User: What surface of ammonia monooxygenase does this minibinder cover?

Target: MMAARGVLRTGEDGALFFHCPGCTSRHMIMVGAGAGPRWSFNGDFDRPTFDPSVNVTYPGPDAGIGGAPPTVCHSFVRDGEIQFLGDCTHALSGQTVPLKPIGENP

Starting binder: DKVIVDLIDKPEDISEEDEKNLEELIERLKKVKSLKDFKRVVKSFKPFKLLTYKIQHVKTNKDNGYYLVVEVTFESKNGNKFTLVVMLPSSIIQ

Here is the predicted structure of the unmutated complex.
């Protein structure tokens, strides 16, 4: 089980999770050293800043069992707020809202 | 670059059998070599029933690389539900 910390949860090997209010799901980013894209992290679990932007896409209707809609969620996370860019396909496109702690029962 | 598996949701009072099977599933997932191999493992792990999975492509505007994050939910024969998040690095996605 991942450890809750502020508005984030920690995972293996530099994984950090946050709840995305636009997608109503968790997003995972990788901080620290390693293969693949990595984000800088200001070390503040209550008011995180990640750099650069977080760009999540859900592949089309054949993405998996249970179906994920084709969505784009592109954001900046700064000082504990999530700023959605205008290319988001969800209802919070173009808005900035605070991150909230991930519940213990997702 | 390696597959990362994080257990997100587990009921508190699961049997030793469910615990052992969950550990076995996690070990197999860490060894997958492709997206096809991943799909085969999650669909064929007989002790559990695959309920759902949801794939995210995650990238930055700084790199051309990406990874997949797959959130999978299983149900044991005892009715317990488990959610795992599996990161598949780009070297495995072909």

Reply: It covers several strands and their neighbouring loops. The binder's second strand pairs with the target backbone at N55 and T57, while its side chains meet the target's hydrophobic F17, M28, M30 and W39 and charged E12, D13 and R26. All structures and binding outcomes here are computed, not measured.

User: Do I8L, L50W and Q56F together improve recognition of the target?

Reply: No, predicted recognition worsens. Binder L8 keeps target R26 but loses M2 and F17, and W50 gives up target I65. F56 still lies against target V56 and Y58 but cannot make glutamine's hydrogen bonds to H27 and the R26 backbone. Any of these losses could contribute.

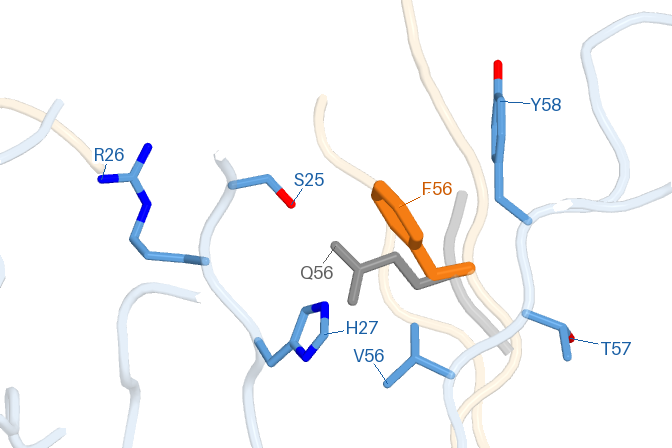
Q56F near target R26, H27, V56 and Y58, with the old side chain gray, the new one orange and the target blue. Dashes in these pictures mark polar contacts in a single prediction; the text follows the consensus of the predictions, so the two can differ.

User: With D6T, D9E and V69R, would the binder hold on more firmly?

Reply: No, far less firmly in the prediction, which finds no reliable bound arrangement. Binder V69, on the third strand, normally rests on target M28, where a long charged arginine may fit badly, but the three effects cannot be separated here.

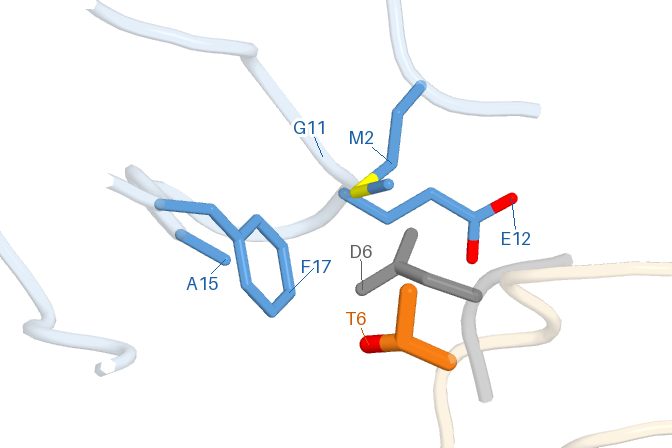
D6T beside target M2, E12 and F17.

User: Is the K54H mutant predicted to be the better binder?

Reply: No, it is predicted comparable. This second-strand lysine only grazes target S25, and histidine merely brushes the target loop around G64.

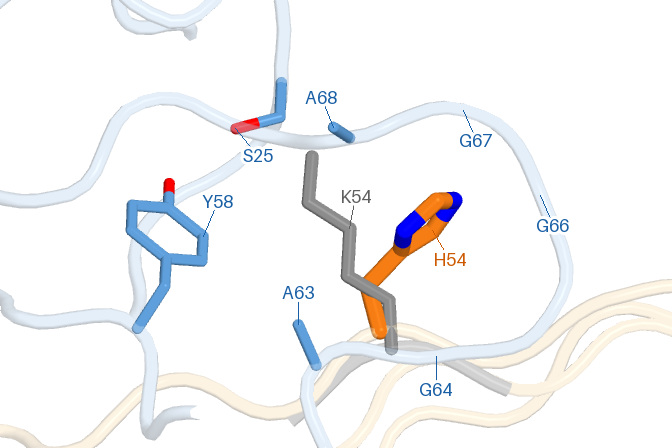
K54H with target S25, A63, G64 and G66.

User: Which describes H57Y, a stronger binder or a weaker one?

Reply: Neither; modelled binding is equivalent. Tyrosine adds packing against target T57 and keeps the P59 contact. The hydrogen bond to T57 runs between backbones, so either residue supplies it.

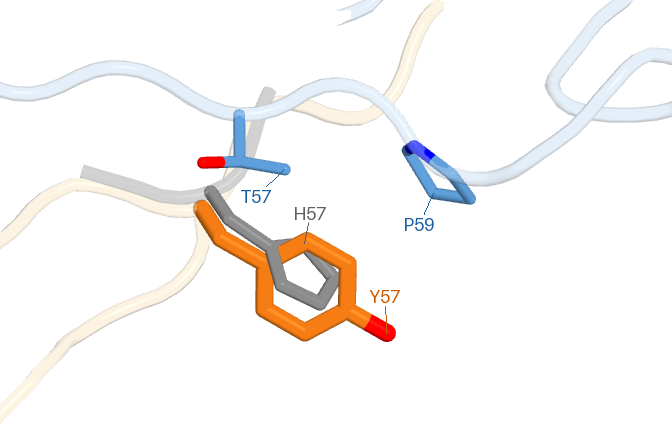
H57Y beside target T57 and P59.

User: Does D6T alone improve recognition?

Reply: Yes, predicted recognition improves, and this becomes the working design. On the first strand, threonine keeps target M2 and F17 while losing G11 and E12, including a hydrogen bond. It also removes a negative charge beside E12, which probably outweighs that loss. Binder L7 now reaches target M1, and binder K39 pairs with target D62. The earlier setback involving D6T thus seems to depend on D9E, V69R or both.

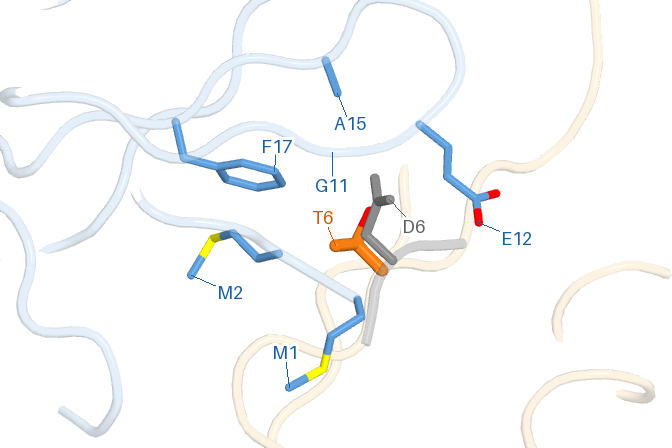
D6T among target M1, M2, E12 and F17.

User: Would adding T6F, I8D and Y67F give a firmer hold?

Reply: Yes, the computed hold is firmer, and all three enter the working design. Binder F6 extends beyond target M2 and F17 to G11, E12, A15 and M28. Loop residue D8 forms salt bridges with target R9 and R26, where isoleucine offered only packing. Third-strand F67 loses tyrosine's hydrogen bonds to the target M28 and M30 backbone but adds packing on M28 and I29. Fuller hydrophobic contact and matched charges plausibly help, though no substitution can take sole credit.

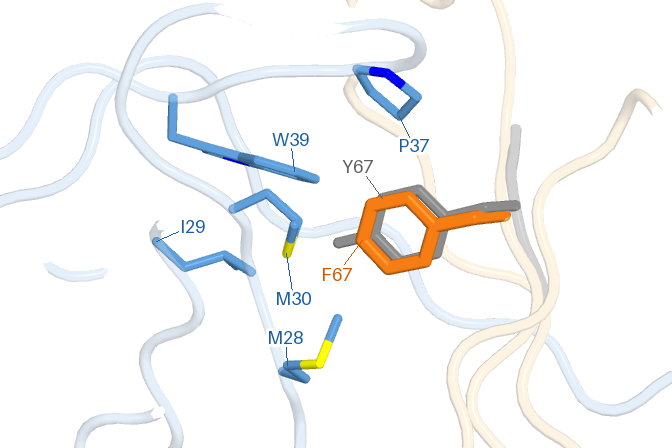
Y67F against target M28, I29, M30, P37 and W39.

User: Is Y53F predicted to bind better than this working design?

Reply: No, it is predicted comparable. The second-strand tyrosine lies against target G64 and I65 and shares a backbone hydrogen bond with I65, whereas phenylalanine makes no lasting contact. The contacts do not explain why this costs so little.

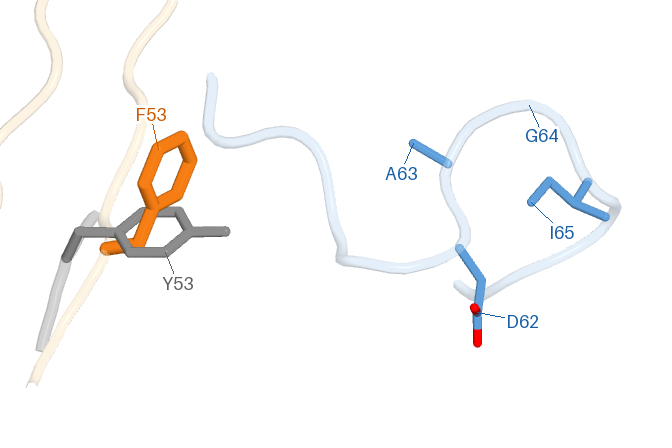
Y53F near target G64 and I65.

User: Is the mutant with T52D, Q56D and F67P stronger or weaker?

Reply: Far weaker by prediction, with no dependable placement on the target. Aspartates replace residues that lean on target I65, V56 and Y58, and proline removes the ring beside M28 and W39. Burying charge or distorting the binder's third strand could each be costly.

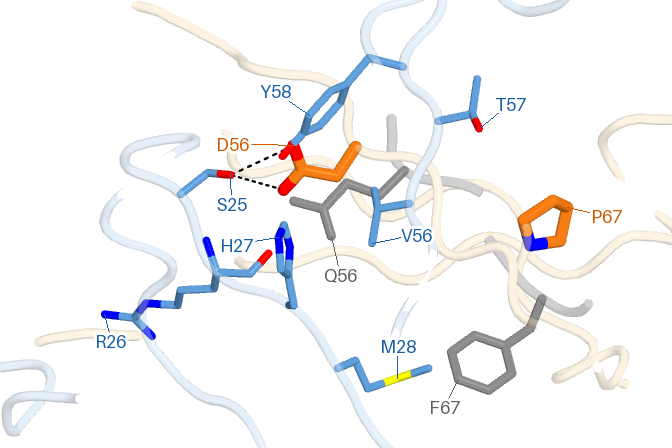
Q56D and F67P with target R26, M28, V56 and Y58.

User: Does T60A improve recognition?

Reply: No, predicted recognition is unaffected. Alanine in this binder loop touches target W39 and P52 as threonine does, although neighbouring N61 loses some hydrogen bonding to target S53.

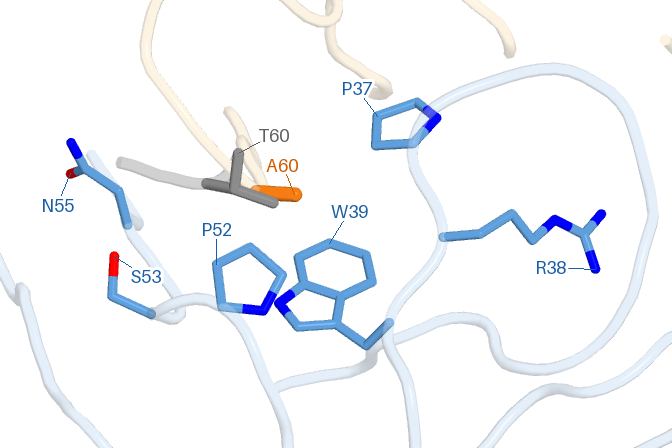
T60A near target W39, P52 and S53.

User: Would D9A, T60A and N61H together tighten the grip?

Reply: No, the expected grip is about the same. Binder A9 loses the salt bridge to target R9, A60 keeps its packing, and H61 gives up the hydrogen bonds to target S53. These loop interactions appear dispensable, perhaps because water competes for them.

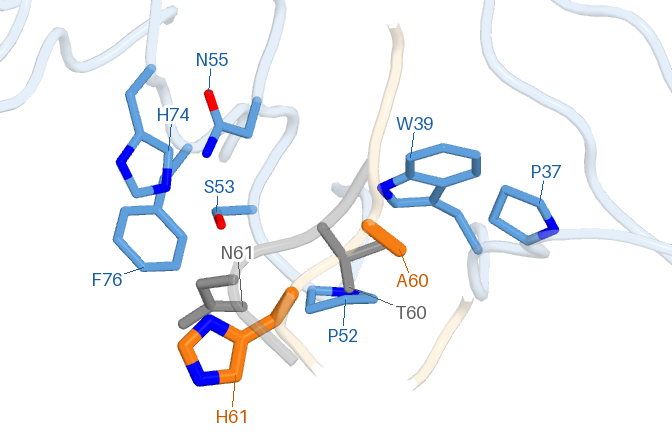
T60A and N61H beside target W39, P52 and S53.

User: Is the mutant with K2Q, F6V and T52Y predicted to be better?

Reply: No, it is predicted worse. Binder Q2 loses the salt bridge to target D13, V6 retains only target F17, and Y52 just skims target I65. Vacating the patch that phenylalanine covers is a plausible cause, though it is not isolated.

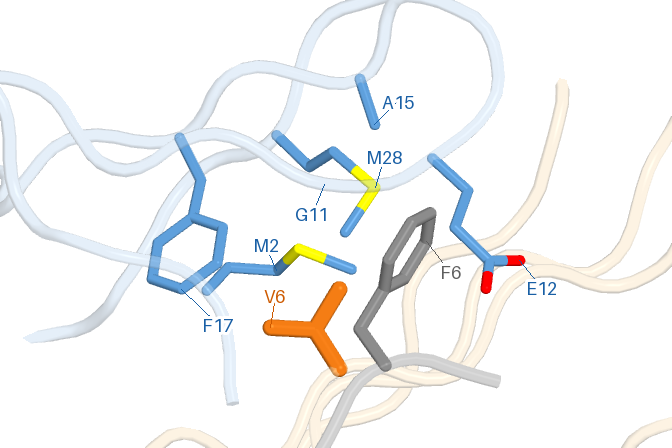
F6V among target M2, A15, F17 and M28.

User: Does K59R make a stronger binder or a weaker one?

Reply: Neither, according to the prediction. Both second-strand residues rest on target N55 and pair with its backbone, so the substitution changes little.

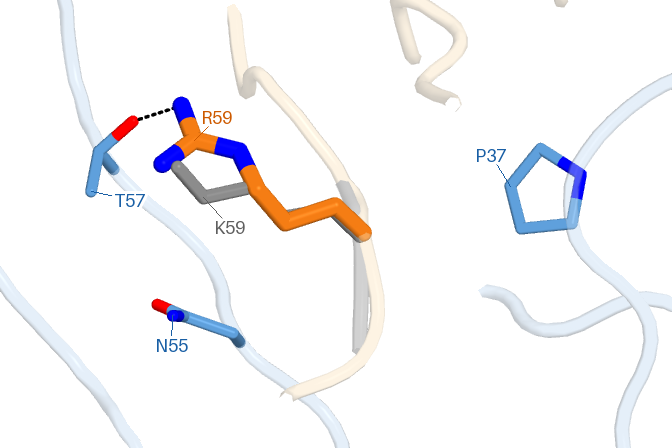
K59R beside target N55 and T57.

User: Does I4R confer better recognition?

Reply: No, computed recognition is unchanged. On the first strand, arginine trades contact with target E12 for M30 and adds a salt bridge to D13. That pairing may only repay the cost of drawing charges out of water.

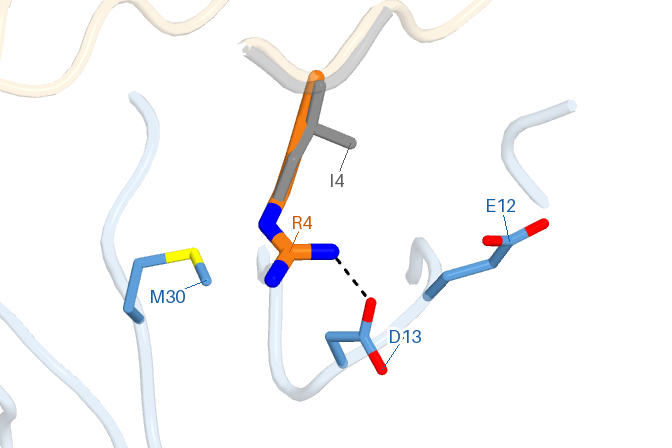
I4R with target E12, D13 and M30.

User: With D1Q, would the binder hold more firmly?

Reply: No, it is modelled to hold about as firmly. The terminal aspartate hardly reaches target A35, while glutamine touches it and hydrogen bonds to its backbone. Meanwhile, binder N61 exchanges some contact with target S53 for a bond to H74.

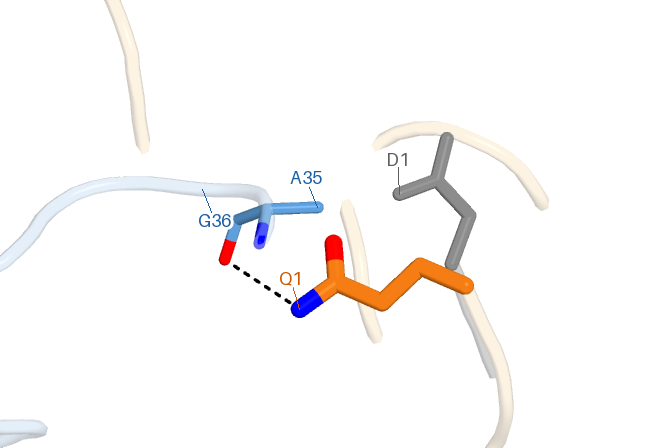
D1Q near target A35 and G36.

User: Is L51R predicted to be the better binder?

Reply: No, it is predicted comparable. This second-strand leucine only brushes target I65, and arginine finds no consistent partner.

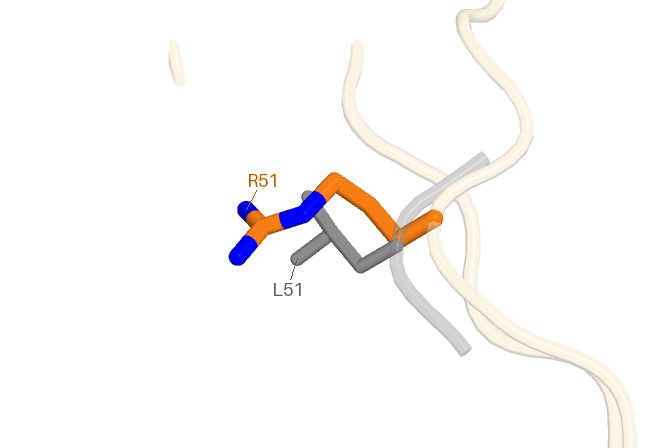
L51R, with no target residue close enough to draw.

User: Is K39I stronger or weaker than the working design?

Reply: Neither; expected binding is equivalent. Isoleucine removes the salt bridge from the binder's second helix to target D62 and offers no replacement, suggesting that the bridge contributes little.

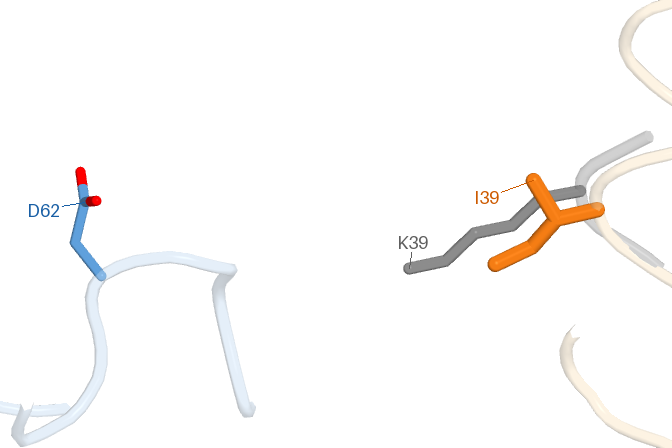
K39I near target D62.

User: Do Q56R, K59N and Y66Q improve recognition?

Reply: No, predicted recognition is far worse. Binder R56 keeps glutamine's contacts with target R26, V56 and Y58. N59 keeps its backbone bond to target N55 but loses the packing, and loop position 66 still only grazes target P37. Elsewhere, bonds from the binder backbone to target M2 and S53 disappear. Arginine near target R26 may be repelled, but the contacts do not fully explain so large a drop.

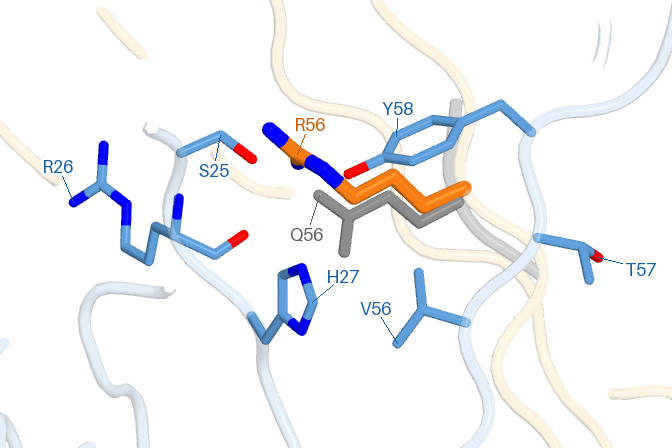
Q56R among target R26, H27, V56 and Y58.

User: Which design is best overall?

Reply: The one carrying D6F, I8D and Y67F relative to the start. It is predicted to bind far better than the starting binder, with a confidently modelled interface.

Its sequence: DKVIVFLDDKPEDISEEDEKNLEELIERLKKVKSLKDFKRVVKSFKPFKLLTYKIQHVKTNKDNGYFLVVEVTFESKNGNKFTLVVMLPSSIIQ

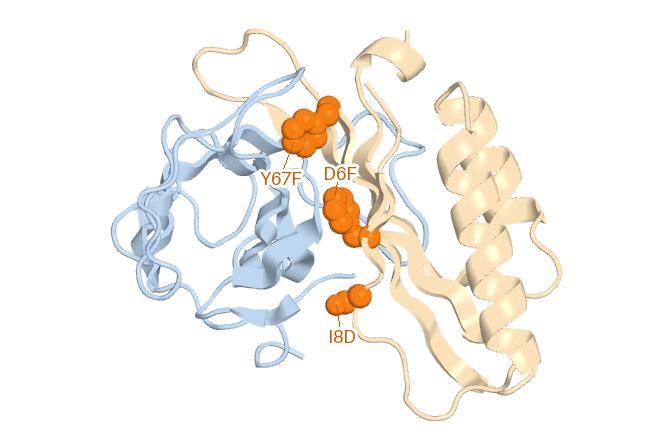
The final complex, with the target pale blue, the binder pale orange and side chains that differ from the start as orange spheres.

User: What does this target want from a binder?

Reply: The predictions favor a paired strand supported by hydrophobic packing and matched charges. Binder positions 57 and 59 supply backbone hydrogen bonds and tolerate tyrosine and arginine, respectively. The favored combination places phenylalanine at 6 against target M2, F17 and M28, aspartate at 8 between target R9 and R26, and phenylalanine at 67 against target M28, M30 and W39.

They also favor keeping binder Q56 and V69, though replacements there appear only alongside other substitutions. Avoid negative charge at binder position 6, beside target E12, and, less certainly, shrinking F6, putting charge at 56 or 69, or placing proline at 67. Adding or removing peripheral salt bridges generally does little for predicted binding.